User: The target is an HTH cro/C1-type domain-containing protein from Pseudomonadota: MTQDYEQLRLQLAENIRLMRRVKNLTQEQLALMAEVDRTYVSQIERCTGNPSLLVLCKLANIFEVTADQLLVEPDLLRSTLHVK

The starting design is an 83-residue minibinder: SAEEERRRLAEASKRVAERLAGRYPVRGLVERAKEHAEKFAERPGAELVLLRILSMLQRYYEEGIPEEGVRRLLEAIIRALSQ

How does it sit on the target?

Advisor: Mainly through its third and fourth helices. The binder's Ile53, Met56, Ile77 and Ala80 gather around target Leu32, while Leu48 and Arg52 lie against target Met33. Binder Phe40, Val49 and Ala80 meet target Gln29. Salt bridges join binder Arg52 and Arg59 to target Glu35, and binder Arg79 to target Glu28. All structures and binding effects here are computed rather than measured, and may be mistaken.

User: The first trial is Arg52 to Leu. Is it predicted to help, hurt or be neutral?

Advisor: It is predicted to hurt badly. In the binder's third helix, Arg52 rests on target Met33, hydrogen-bonds to its backbone and pairs with target Glu35. Leucine can make neither polar interaction, which may be why the variant has no reliable placement on the target. The starting design remains the parent sequence, the best so far and the basis for the next mutation.

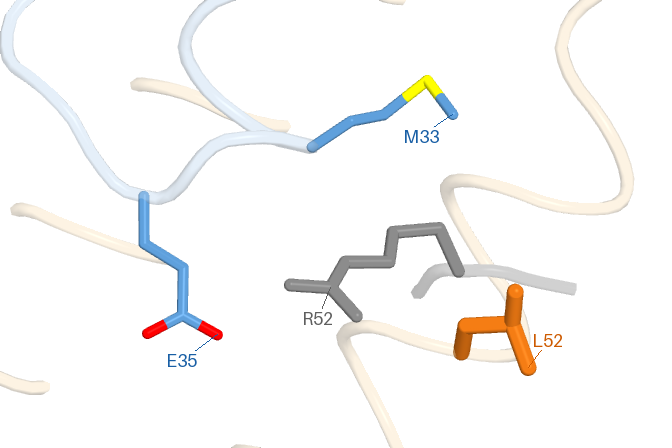
Arg52 to Leu overlaid on the parent's pose, with the old side chain gray, the new one orange, and target Met33 and Glu35 blue. These views use one predicted model apiece and draw its polar contacts as dashes; the text follows the consensus of the predictions, so the two can differ.

User: What is the predicted binding consequence of Ala10 to Val?

Advisor: Improvement. Neither residue keeps a steady hold on the target from this spot in the first helix, so contacts don't explain the gain. Val10 joins the parent sequence.

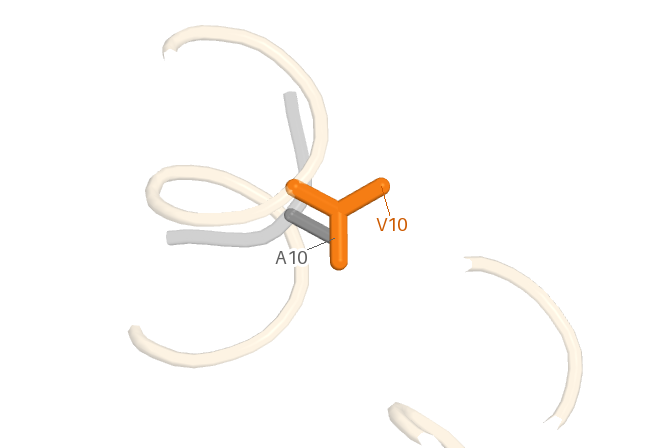
Ala10 to Val, with no target residue near enough to draw.

User: What impact is Ala80 to Ile expected to have on binding strength?

Advisor: Predicted binding strength falls sharply. Ala80, in the fourth helix, nestles against target Glu28, Gln29 and Leu32, with a backbone hydrogen bond to Gln29. A bulky, branched isoleucine probably cannot fit there, and no convincing complex emerges. Ala80 stays.

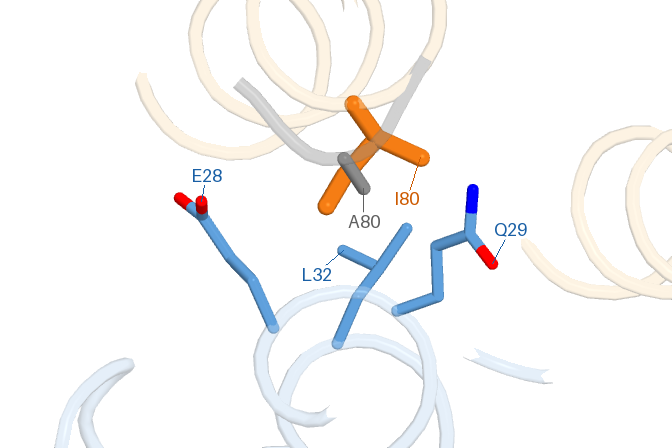
Ala80 to Ile beside target Glu28, Gln29 and Leu32.

User: Tell me if Gln83 to Asp compromises predicted binding.

Advisor: No, predicted binding is about the same. The binder's terminal glutamine touches target Thr26 and Glu28, whereas aspartate makes no lasting contact, which suggests that this side chain contributes little. The parent sequence keeps Gln83.

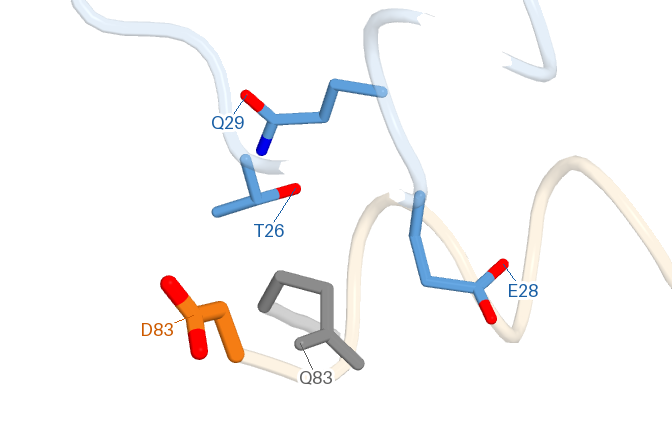
Gln83 to Asp near target Thr26, Glu28 and Gln29.

User: Does Arg52 to Tyr compromise modelled binding relative to the parent sequence?

Advisor: No, it's a large predicted improvement. Tyrosine gives up the salt bridge to target Glu35 and the hydrogen bond to the Met33 backbone, but still lies against Met33 and now reaches target Ile62. Its broad ring plausibly covers these two hydrophobic residues in a way that leucine cannot. Tyr52 is carried forward.

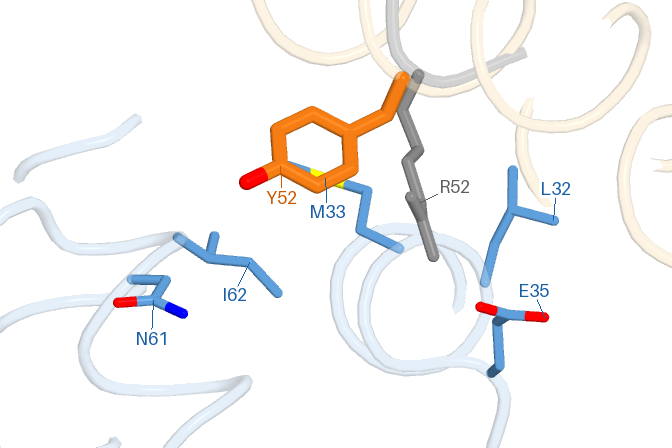
Arg52 to Tyr among target Leu32, Met33, Glu35, Asn61 and Ile62.

User: Would Tyr52 to Ala be expected to bind better or worse than the parent sequence?

Advisor: Worse, by the prediction. Alanine still touches target Met33 but loses Ile62, supporting the idea that the ring's reach matters. Binder Leu48 picks up a contact with target Leu25, apparently too little to compensate. Tyr52 stays.

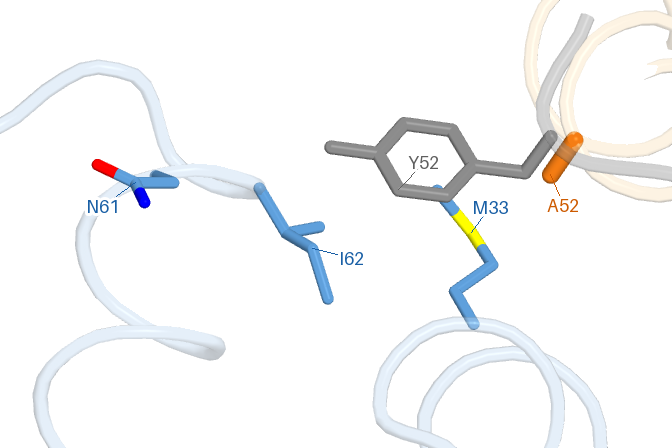
Tyr52 to Ala beside target Met33, Asn61 and Ile62.

User: Rate Phe40 to Gln: helps, hurts or neutral?

Advisor: It hurts predicted binding severely. Phe40 extends from the second helix to lean on target Gln29. A flexible, polar glutamine probably cannot replace that flat surface, and the variant's position on the target becomes uncertain. Phe40 is retained.

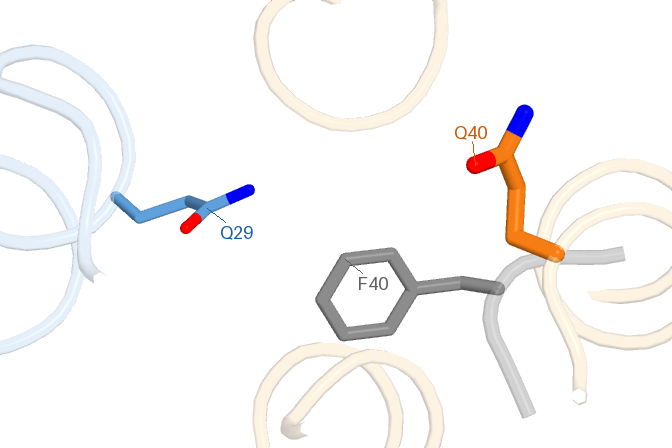
Phe40 to Gln overlaid on the parent's pose, beside target Gln29.

User: How would you sum up Phe40 to Asn?

Advisor: A steep predicted decline. The shorter amide also removes the ring that meets target Gln29, and again leaves no dependable binding arrangement. Together, these trials suggest that the position needs a large or aromatic side chain, so Phe40 remains.

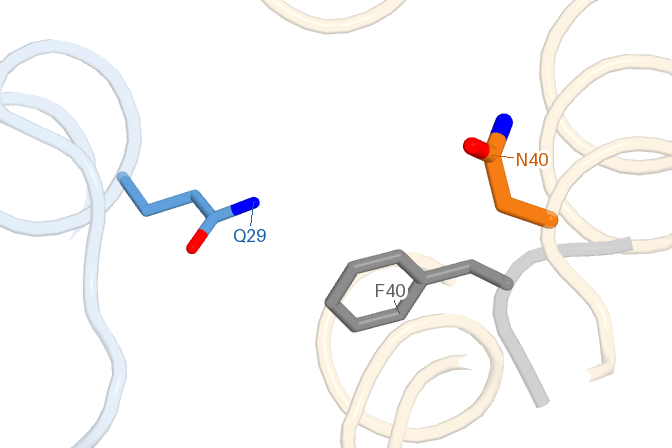
Phe40 to Asn superimposed on the parent's pose, with target Gln29.

User: What is the impact of Val49 to Tyr together with Ala80 to Glu?

Advisor: Computed binding strength decreases greatly. Val49, in the third helix, touches target Gln29, and Ala80 sits close against target Glu28, Gln29 and Leu32. The variant cannot be placed with confidence. Both mutations add bulk, and the new glutamate might repel Glu28, but this trial cannot separate their effects. Neither is kept.

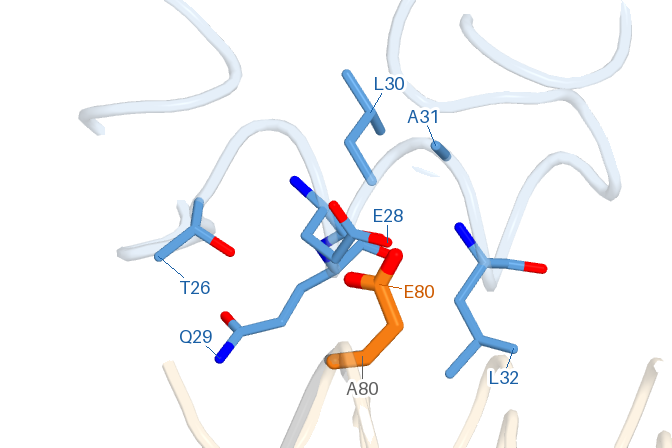
Ala80 to Glu overlaid on the parent's pose, near target residues including Glu28, Gln29 and Leu32.

User: Tell me whether Leu48 to Glu compromises predicted binding.

Advisor: Yes, predicted binding is weaker. Leu48, in the third helix, lies against target Lys23 and Met33. Glutamate keeps the Met33 contact and forms a salt bridge with Lys23, but that pairing may not repay the cost of putting a charge beside a hydrophobic patch. Leu48 stays.

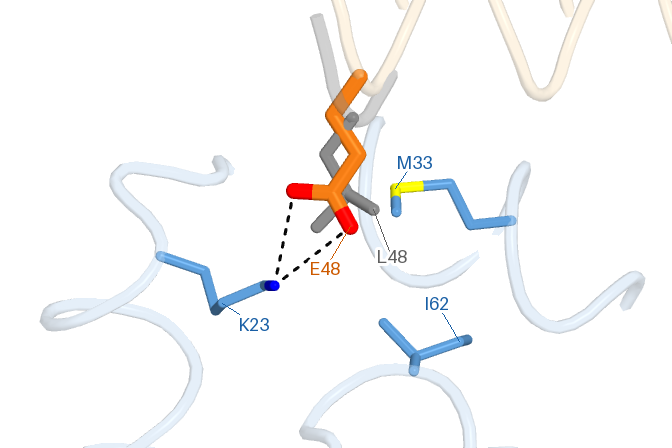
Leu48 to Glu with target Lys23, Met33 and Ile62.

User: Does Tyr60 to Phe, combined with Ala80 to Gly, compromise modelled binding relative to the parent sequence?

Advisor: Yes, modelled binding suffers heavily. Tyr60, in the third helix, only grazes target Glu35, while Ala80 fits against target Glu28, Gln29 and Leu32. The variant has no trustworthy docked position. Glycine may leave a gap and loosen the helix, though the loss of tyrosine's hydroxyl could also contribute. Both mutations are dropped.

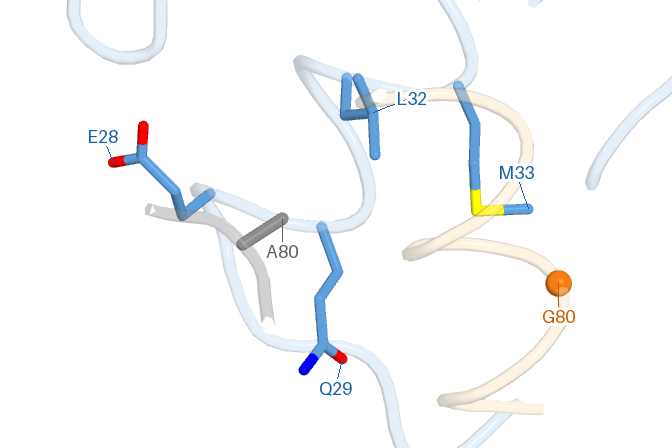
Ala80 to Gly overlaid on the parent's pose, with target Glu28, Gln29, Leu32 and Met33.

User: Would Val49 to Ile be expected to bind better or worse?

Advisor: Neither; the prediction is about the same. Isoleucine keeps valine's contact with target Gln29 and also reaches Leu32 and Met33, so extra contact need not bring a gain. The parent sequence keeps Val49.

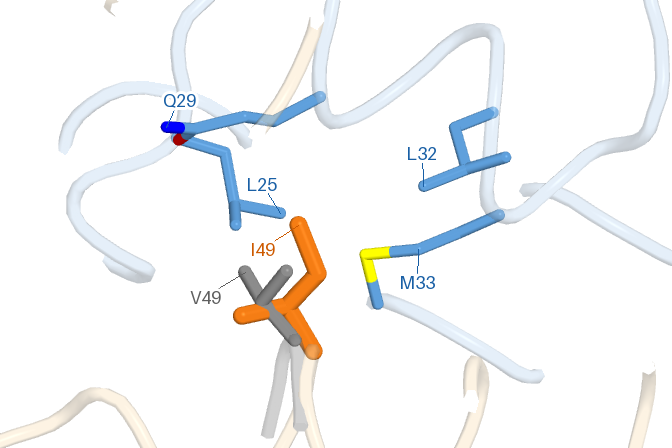
Val49 to Ile among target Leu25, Gln29, Leu32 and Met33.

User: Is Gln58 to Glu helpful, harmful or neutral?

Advisor: Neutral, as predicted here. Although the position is in the third helix, neither side chain consistently touches the target, so the new charge probably has little to act on. Gln58 stays.

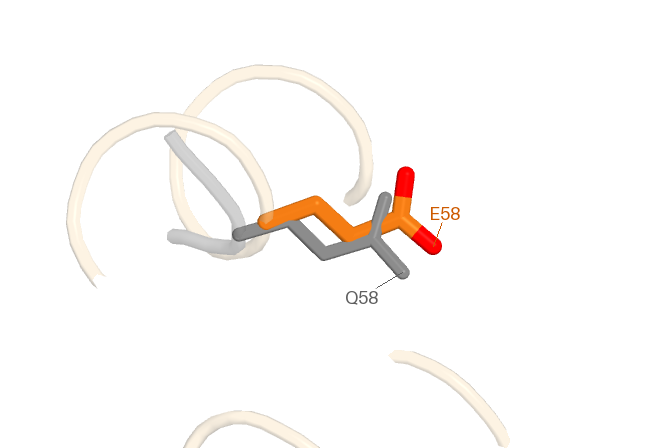
Gln58 to Glu, with no target residue within drawing range.

User: What is the predicted consequence of Phe40 to Tyr?

Advisor: Negligible. Tyrosine hydrogen-bonds to target Gln29, where phenylalanine simply rests against it. Since both rings fare alike and both amides fare poorly, the ring seems to be what counts. Phe40 is retained.

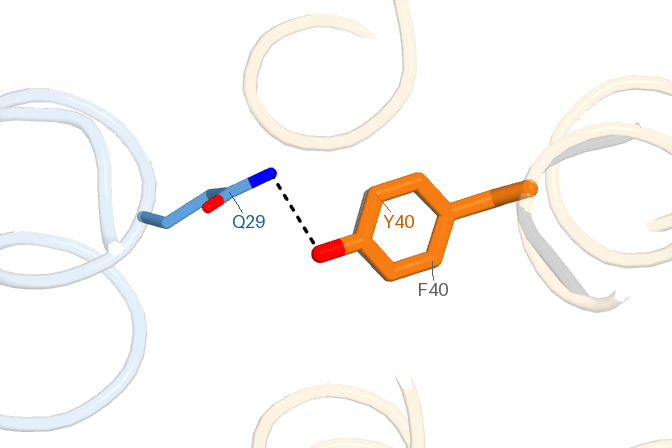
Phe40 to Tyr beside target Gln29.

User: How do Leu51 to Arg and Met56 to Leu together affect computed binding strength?

Advisor: Computed binding strength increases. Both positions are in the third helix. Residue 51 has no stable target contact before or after, and Leu56 meets target Leu32 and Glu35 just as methionine does. The contacts don't account for the gain, and neither mutation can be credited alone. Both enter the parent sequence.

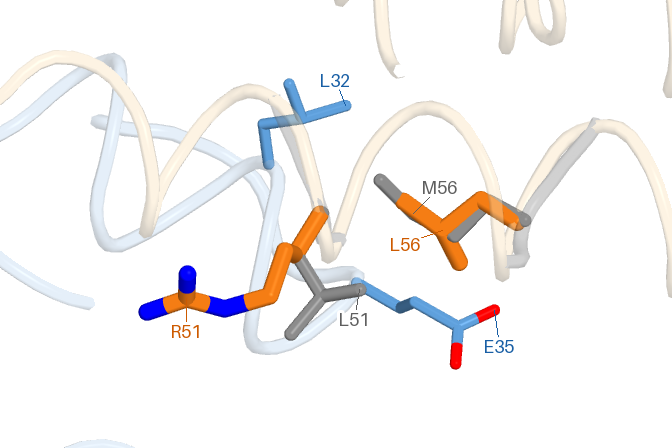
Met56 to Leu and Leu51 to Arg, with target Leu32 and Glu35.

User: Tell me if Tyr52 to Leu compromises predicted binding.

Advisor: Yes, it is predicted to be far weaker. Leucine touches target Met33 but misses Ile62. Nearby, binder Leu48 loses its contact with Met33 while Val49 gains one. Alanine's setback is milder, albeit in an earlier parent sequence, so leucine's branched shape may be a problem as well as its shorter reach. Tyr52 stays.

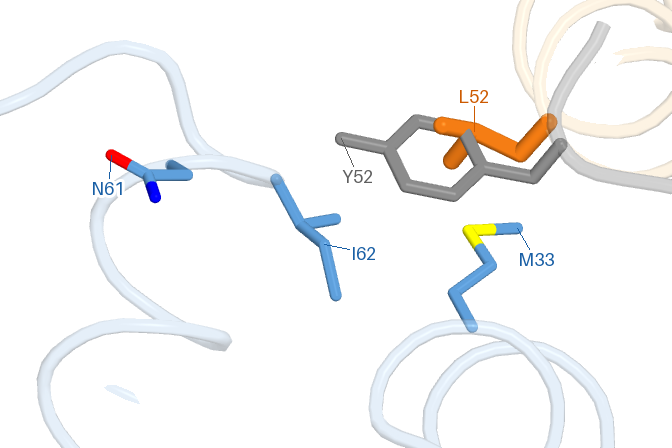
Tyr52 to Leu near target Met33, Asn61 and Ile62.

User: Do Arg19 to Lys and Ala76 to Ser together compromise modelled binding relative to the parent sequence?

Advisor: No, the variant is predicted to roughly match it. Position 19, in the first helix, keeps its positive charge and makes no steady target contact either way. Position 76, in the fourth, only brushes target Leu32 as either alanine or serine. Neither mutation is carried forward.

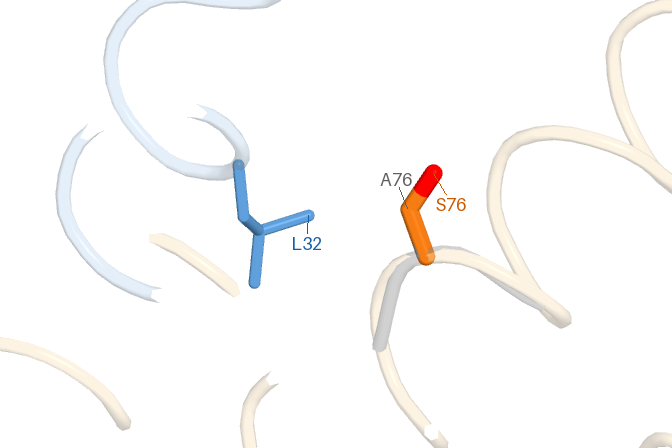
Ala76 to Ser beside target Leu32.

User: Which design ranks best overall?

Advisor: The one combining Ala10 to Val, Leu51 to Arg, Arg52 to Tyr and Met56 to Leu. It has a confidently modelled interface and is predicted to bind far better than the starting design.

Its sequence is: SAEEERRRLVEASKRVAERLAGRYPVRGLVERAKEHAEKFAERPGAELVLRYILSLLQRYYEEGIPEEGVRRLLEAIIRALSQ

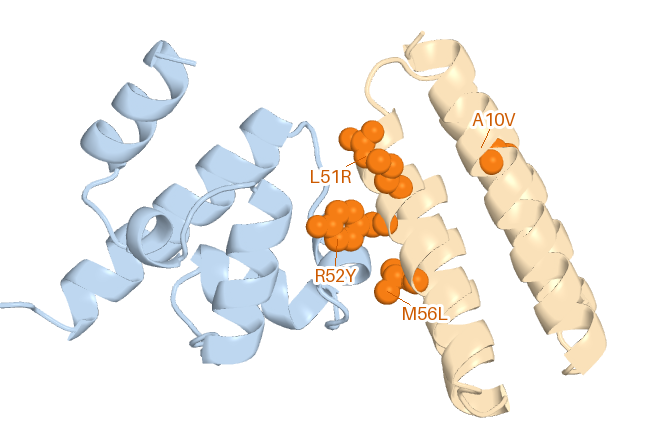
The whole final complex, with the target pale blue, the binder pale orange, and side chains that differ from the start as orange spheres.

User: What does this target want from a binder?

Advisor: The predictions favor hydrophobic cover over target Leu32, Met33 and Ile62, with charged partners alongside. Binder Ile53, Leu56 and Ile77 surround Leu32, while Arg59 and Arg79 pair with target Glu35 and Glu28, though no trial isolates their contributions.

On the binder, the clearest preferences are tyrosine at 52 to span target Met33 and Ile62, an aromatic ring at 40 against target Gln29, and a small alanine at 80 where the helices come close. Leucine is favored over glutamate at 48, and either valine or isoleucine suits 49. Val10 and the pairing of Arg51 with Leu56 are also favored, for reasons the contacts leave open.

The predictions argue against leucine or alanine at 52, amides at 40, a negative charge at 48 and bulk at 80. Glycine or glutamate at 80 and tyrosine at 49 are suspect too, although each appears only alongside another mutation.